Edits to a minibinder against a TfoX N-terminal domain-containing protein

The target is a TfoX N-terminal domain-containing protein from Actinomycetes, and the sequence shown may be only one of its domains. The binding site spans several strands and neighbouring loops.

Target sequence: MAYDEQLAARVRELVPPGTAETRMFGGLAFMVNTHMALSLSGDGLLVRVDDPEAAAARGAEEMRMGERVMTGFMRVPAAALATDDALAGWVGPAVAEAQATPPKVRKTPKTPRRPKGSDKNG

Starting binder, 63 residues: PSEADAERLFTIAETGGPVAARRAEREMMRFLRENGHEAGSPISNFVMIWLDENSDTFLDELQ

Computed backbone of the complex, before any changes:
Amino acid sequence: MAYDEQLAARVRELVPPGTAETRMFGGLAFMVNTHMALSLSGDGLLVRVDDPEAAAARGAEEMRMGERVMTGFMRVPAAALATDDALAGWVGPAVAEAQATPPKVRKTPKTPRRPKGSDKNG
Amino acid sequence: PSEADAERLFTIAETGGPVAARRAEREMMRFLRENGHEAGSPISNFVMIWLDENSDTFLDELQ
């Protein structure tokens, strides 16, 4: 079992229409504006946060692998997702941050995109 | 992948040039995709998030 299907249904009601879902590594990622806004993992969430201290006060947990500490995302355990209001409080800001981040370049460019405003293709 | 393998790939991607970084990220995706690690494992979480932040082809590779 890779992720909580009922939690997925709850998240689907909160993300923008047309938000892409990607199953990978046994989880389910919600992609917003070319970025992962959040991912379901086990019975909890991995969510974008911009204020880790505030998130920790609400029950989010720092993620570690060896000496590496993850920045930009935190894990929210099931206990902190029990009500719809709590879930919306995690999902909404994560989606908004992804929406505000410039979208990724879609191809593998061999030459960097020109920094000048050369949008006149002629 | 073991934690040591993942940390080595992250180190290569962080310290190498753009070509080395792209090779490392493709290897991360392929290895995790092929090995089916548990959801919520530290390796899966770090790889997904690293790829989301550092790969400009990540979304294309998954669709």

At the start, binder helix 1 lies against target M65 and R68, helix 3 covers a methionine-rich surface including target M36, M63 and M70, and helix 4 reaches target M24 and M31. Edited positions always belong to the binder. All structures and effects on binding come from computer prediction, and none is measured.

Step 1. The edit is D to P at position 56, a loop residue that grazes the target around K104 to P109. In silico, the variant matches the starting design and is not kept. Proline makes no lasting contact, so the aspartate probably contributes little.

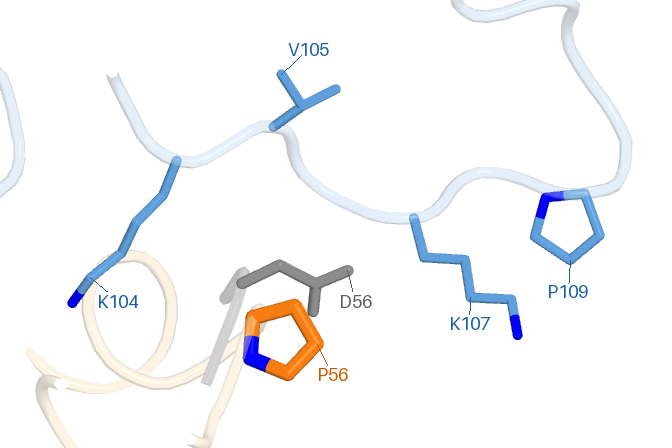
D to P at position 56 near target K104, V105, K107 and P109, with the old side chain gray, the new one orange and target residues blue. Here and below, any dashes link polar atoms that lie close in one sampled model; the description keeps to bonds found in a majority of the models.

Step 2. I to Y at position 43 (helix 3) accompanies D to S at position 60 (helix 4), where the old residues brush target M65 and R106, respectively. The computed result is a tie, and neither is kept. Binder Y43 packs on target M65, while binder F58 trades target M24 for T34 and K104, so gains and losses may cancel.

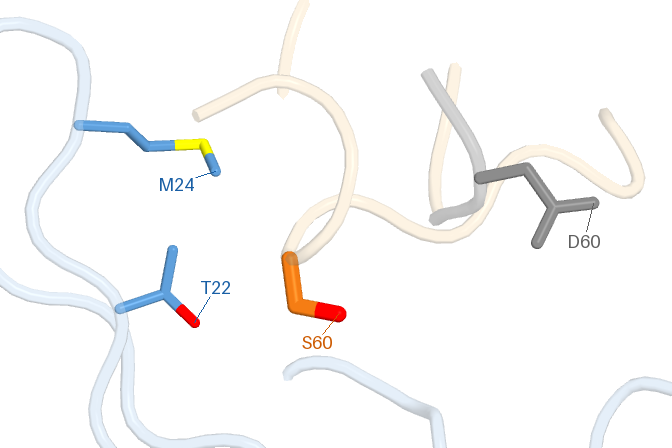
D to S at position 60 near target T22 and M24, with the old binder laid onto the new pose.

Step 3. The edits are T to Y at position 11, H to M at position 37, G to S at position 40 and P to F at position 42. The first two sites skim target R68 and F25/G26, the glycine hydrogen-bonds to target S41, and the proline rests on target M65. The set performs on par in silico and is dropped. Binder M37 reaches target R23 and M24, and binder F42 adds target R64, but losing the S41 bond may offset this.

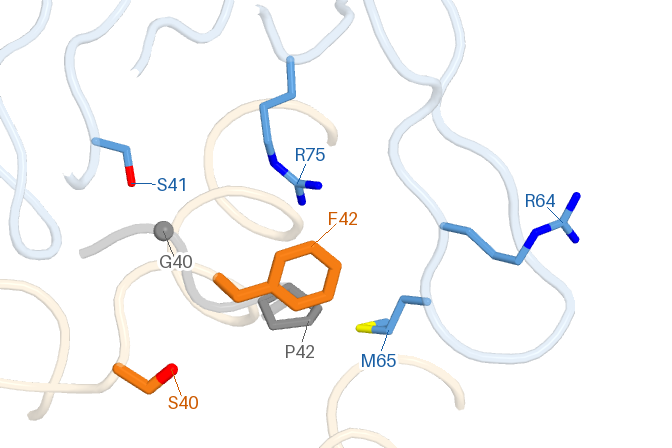
P to F at position 42 and G to S at position 40, with target S41, R64, M65 and R75.

Step 4. R to H at position 22 replaces a helix 2 residue with no stable target contact. Predicted performance holds level, so arginine stays. Histidine is equally detached, and a salt bridge appearing between binder E7 and target R68 brings no evident benefit.

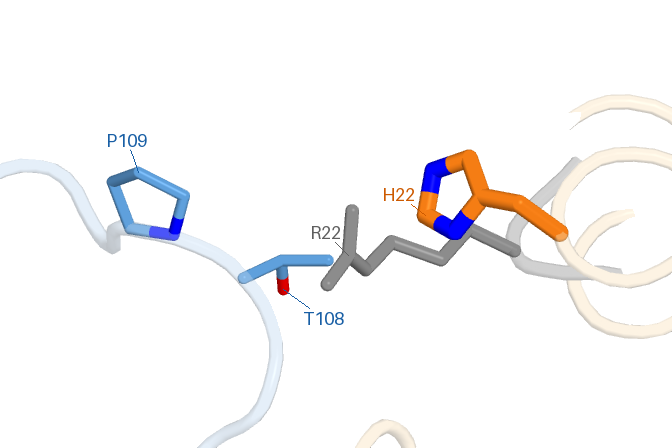
R to H at position 22, with target T108 and P109.

Step 5. R to S at position 22 comes with A to L at position 39, where the loop alanine touches target A2 and G26 and shares a backbone hydrogen bond with target F25. The variant draws even in silico and is set aside. Its placement is too uncertain for contacts to explain the result.

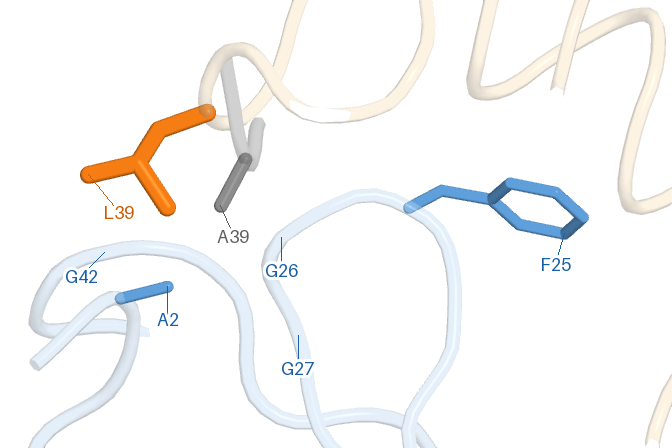
A to L at position 39, with target A2, F25, G26, G27 and G42.

Step 6. I to L at position 49 alters a helix 3 residue lying on target M36, M70 and F73. Helix 4 receives F to K at position 58, L to Y at position 59 and D to L at position 60, sites that meet target M24, M31/T34 and, faintly, R106. No computed advantage emerges, and nothing is kept. In a shifted pose, binder L49 adds target M63, positions 58 and 59 disengage, and binder L60 covers target T22 and M24, perhaps compensating.

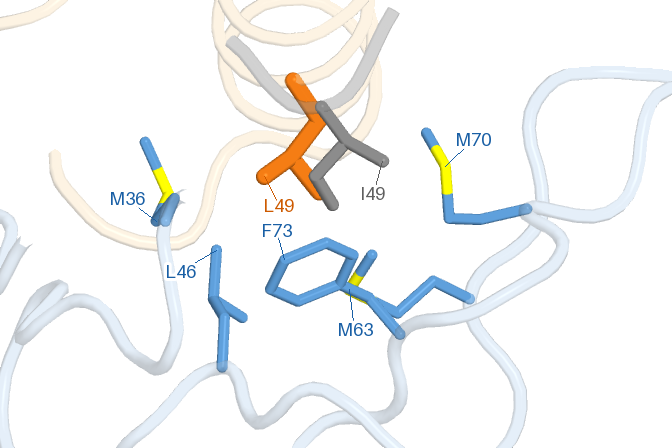
I to L at position 49, with target M36, L46, M63, M70 and F73.

Step 7. F to I at position 10 changes a helix 1 residue resting on target M65 and R68. The variant outperforms the start in silico and becomes the best design so far. Isoleucine retains the R68 contact, binder T11 now hydrogen-bonds to that arginine, and binder I49 gains target L46. The smaller hydrophobic side chain may let the helix settle better against this loop.

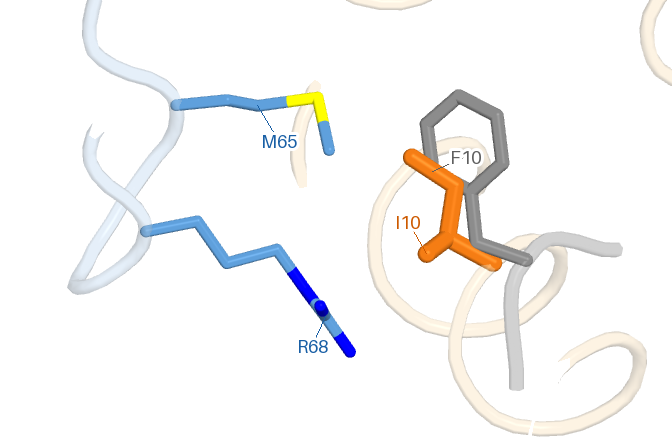
F to I at position 10, with target M65 and R68.

Step 8. The edits are A to S at position 6, F to W at position 46, M to L at position 48 and F to L at position 58. Alanine touches target M65, binder F46 lies along target M63 to M65 and R68 to M70, and the other two share target M24 and F25, with the methionine also reaching M36. Together they underperform in silico and are discarded. The pose moves, tryptophan retains only target M65 and M70, and the hydrogen bond from binder T11 to target R68 disappears. The larger ring may fit poorly, though it is not tested alone.

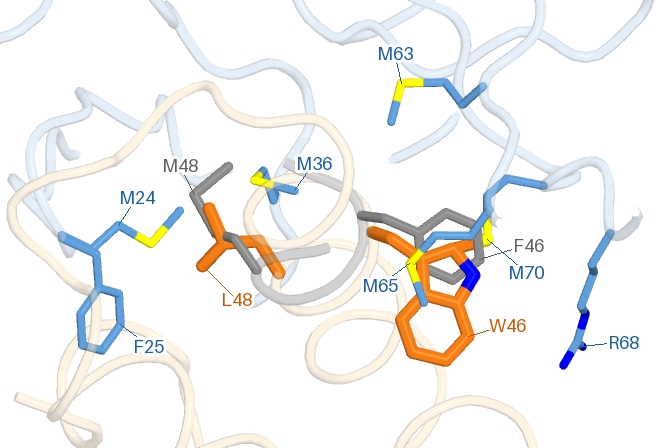
F to W at position 46 and M to L at position 48, with target M24, F25, M36, M63, M65, R68 and M70.

Step 9. A to I at position 39 enlarges a loop residue touching target A2. The prediction is essentially unchanged, and alanine stays. Isoleucine adds target G26, suggesting room for bulk but little reward.

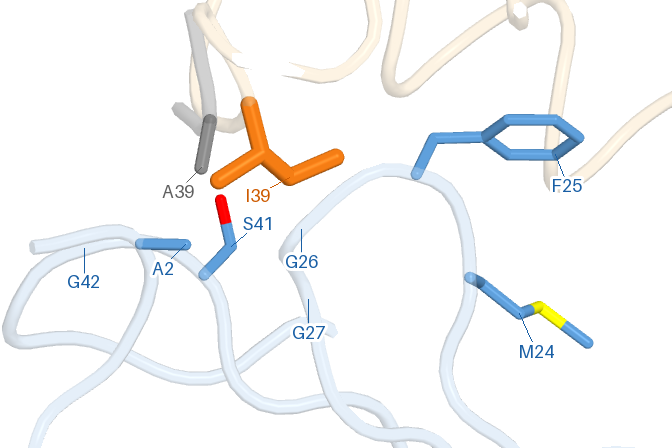
A to I at position 39, with target A2, M24 to G27, S41 and G42.

Step 10. G to A at position 36, a loop site grazing target F25 and G26, is paired with F to Y at position 46, whose ring lines the target loop from M63 to M70. In silico the pair outperforms the best design so far, and both edits carry forward. Alanine packs on target F25, and tyrosine preserves the ring's contacts, although binder M48 and D52 lose interactions with target M36. The added methyl or hydroxyl could be responsible.

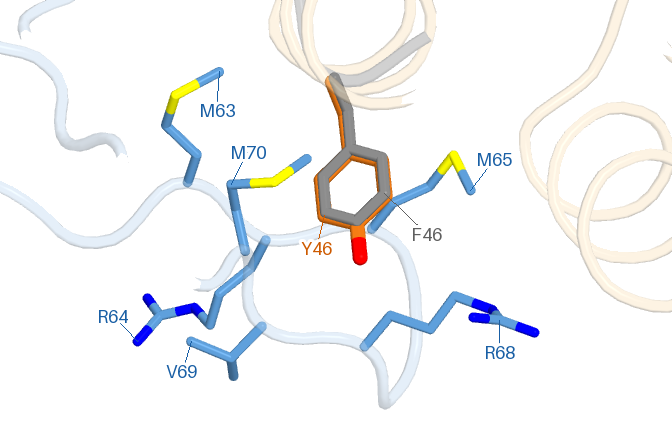
F to Y at position 46, with target M63, R64, M65, R68, V69 and M70.

Step 11. A to L at position 6, on target M65, joins three helix 3 edits: S to H at position 44, I to V at position 49 and D to S at position 52. The serine has no steady partner, the isoleucine sits among target M36, L46, M63, M70 and F73, and the aspartate touches target M36 and forms a salt bridge and backbone hydrogen bond with target K104. This combination outperforms in silico and is adopted whole. Leucine and valine keep their predecessors' partners, histidine gains target F25, and binder S52 retains only the backbone bond. Binder I43 and M48 also pack on target M65 and M36, respectively, so better overall packing plausibly outweighs the lost salt bridge.

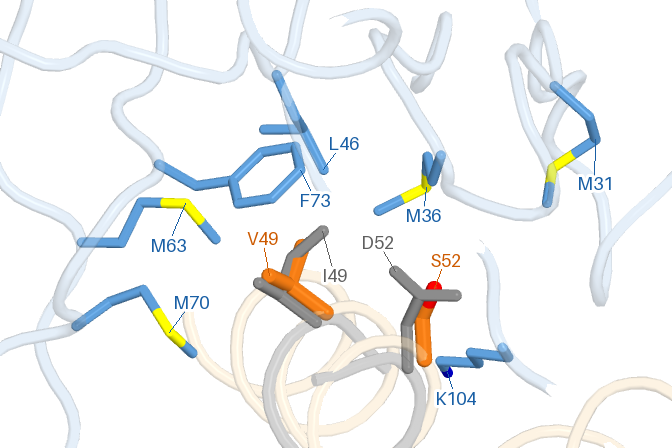
I to V at position 49 and D to S at position 52, with target M31, M36, L46, M63, M70, F73 and K104.

Step 12. P to M at position 1 changes the binder's terminus, which has no regular target partner. The two are comparable in silico, and proline remains. Methionine finds no partner either, and small contact losses along helix 1 appear tolerated.

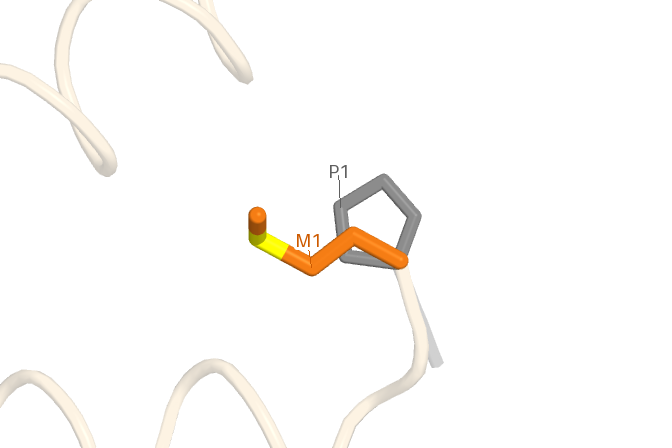
P to M at position 1, with no target residue close enough to draw.

Step 13. L to F at position 6 and L to V at position 32 (helix 2) replace leucines on target M65 and F25, respectively. The pair underperforms in silico and is rejected. Both keep their partners, but binder I43 loses target M65. The new ring may disturb packing there, or valine, a poorer helix former, may support helix 2 less well.

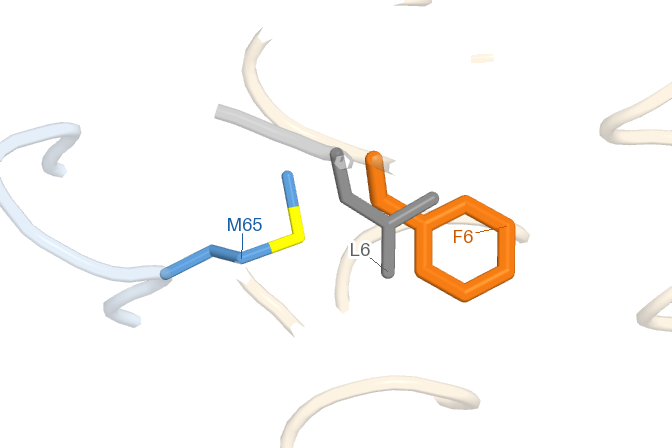
L to F at position 6, with target M65.

Step 14. The edits are M to I at position 29, L to W at position 32, G to N at position 40 and V to F at position 49. The first two residues lie by target F25, the methionine only loosely, while glycine bonds to target S41 and valine occupies the patch around target M36 and M70. The variant underperforms by a wide margin in silico and is not kept. Although tryptophan bonds to the backbone of target R23, the pose shifts, the S41 bond goes, binder F49 loses target L46 and M63, and binder E3 and L6 leave target M65. The added bulk probably prevents proper seating.

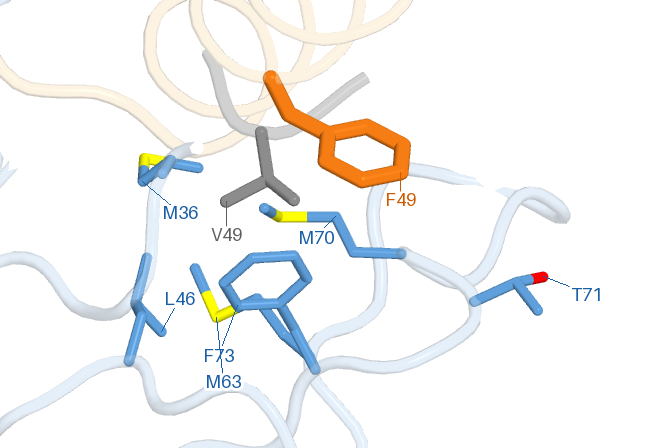
V to F at position 49, with target M36, L46, M63, M70, T71 and F73.

Step 15. R to Q at position 22 and A to V at position 36 come with M to E at position 48 and L to I at position 62. In that order, the old residues meet target N121 (barely), F25, M24/M36 and M24/F25. In silico this set underperforms, and it is dropped. Valine holds target F25 and isoleucine adds target T22, but glutamate loses target M36. A charge among methionines is a plausible cause.

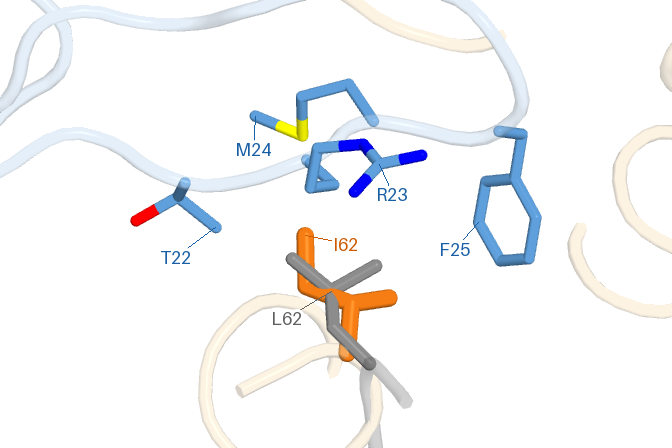
L to I at position 62, with target T22, R23, M24 and F25.

Step 16. E to D at position 61 shortens a helix 4 residue that does not steadily engage the target. It makes no appreciable computed difference and is not retained. Aspartate also lacks a partner, consistent with a position outside the interface.

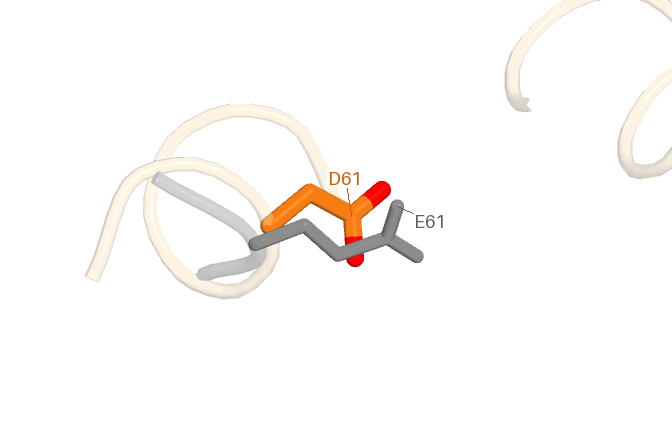
E to D at position 61, with no target residue near enough to show.

Step 17. The edits are T to D at position 11, F to W at position 31, L to V at position 32 and S to A at position 52. Threonine hydrogen-bonds to target R68, phenylalanine has no steady contact, leucine rests on target F25, and serine has a backbone bond with target K104. The design underperforms in silico, so none is kept. Aspartate forms a salt bridge with target R68 and alanine adds target M36, so contacts do not explain the decline. Valine at position 32, shared with step 13, is one suspect.

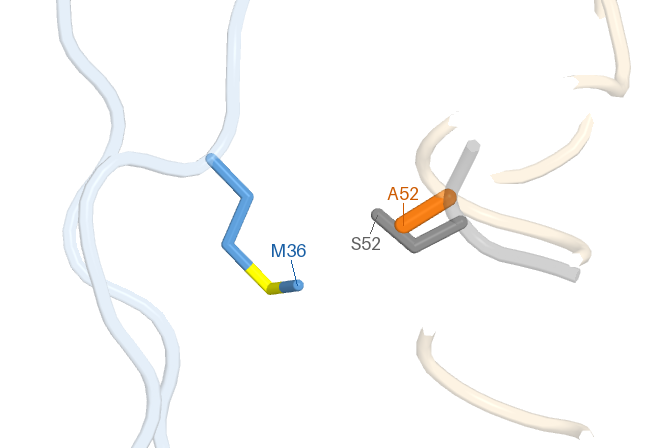
S to A at position 52, with target M36.

Step 18. D to E at position 5, which lacks a target partner, accompanies D to P at position 56, where aspartate now forms a salt bridge with target K107. The variant keeps pace in silico but is not adopted. Neither new residue makes a stable contact, so that bridge appears dispensable.

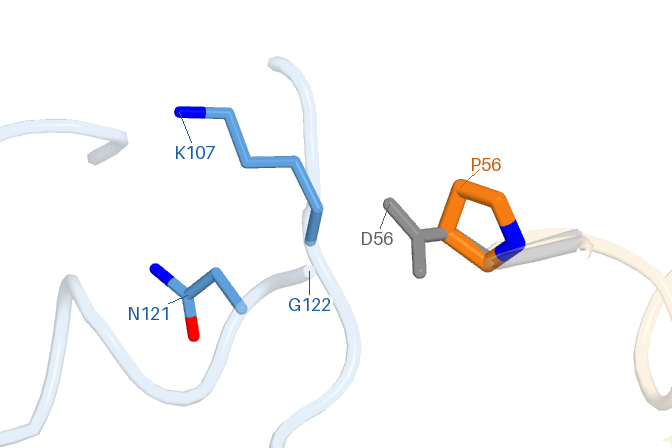
D to P at position 56, with target K107, N121 and G122.

Step 19. The edits are E to L at position 14, R to Y at position 22, A to M at position 39 and V to L at position 49. Glutamate forms a salt bridge with target R68, arginine brushes target N121, alanine touches target G26, and valine sits in the patch around target M36. The set severely underperforms in silico and is discarded. The salt bridge vanishes, and binder M39 meets target S41 while binder G40 loses its bond there. These losses seem likelier causes than binder L49, which keeps valine's partners and is tolerated in step 6.

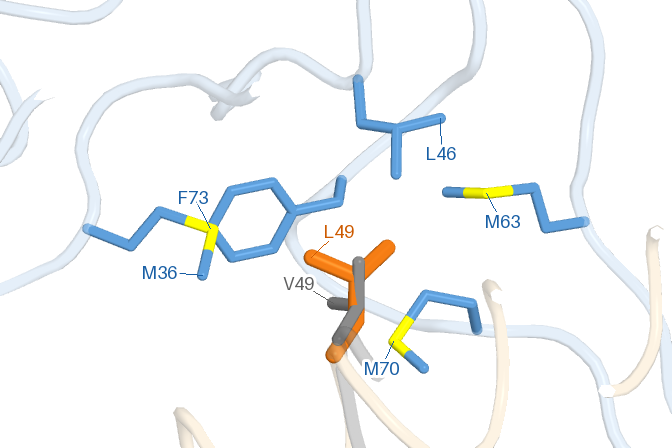
V to L at position 49, with target M36, L46, M63, M70 and F73.

The best design overall combines the edits of steps 7, 10 and 11. It far outperforms the start in silico, with a confidently predicted interface.

Final binder: PSEADLERLITIAETGGPVAARRAEREMMRFLRENAHEAGSPIHNYVMVWLSENSDTFLDELQ

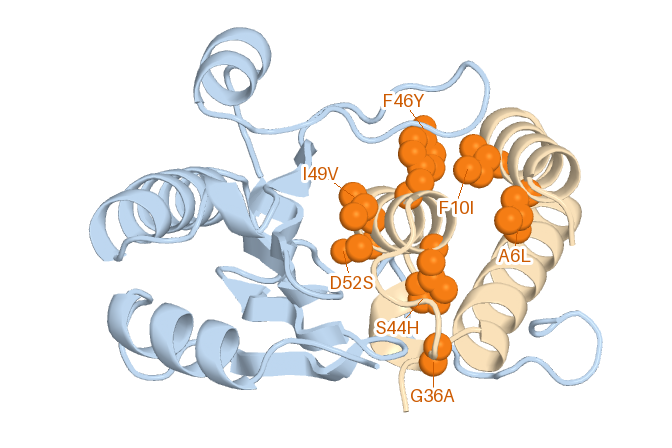
The final complex, with the target pale blue, the binder pale orange and side chains that differ from the start as orange spheres.

Against this target, the predictions favor closely fitted hydrophobic side chains with a few polar anchors. On binder helix 1, they favor aliphatic L6 and I10 against the target's M65 loop, with T11 and acidic E14 engaging target R68. On helix 3, they favor a single aromatic ring at position 46, tyrosine in the best design, with nonpolar M48 and compact V49 on the target's methionine-rich surface. Binder L32, A36, H44, F58 and L62 surround target F25, and the backbones of binder G40 and S52 bond to target S41 and K104. Salt bridges to target K104 and K107 appear optional.

The predictions disfavor sets that put larger rings at binder positions 6, 46 or 49, valine or tryptophan at 32, a charge at 48, or leucine in place of E14. These warnings all come from combined edits, and among the retained edits only isoleucine at position 10 shows a predicted benefit on its own.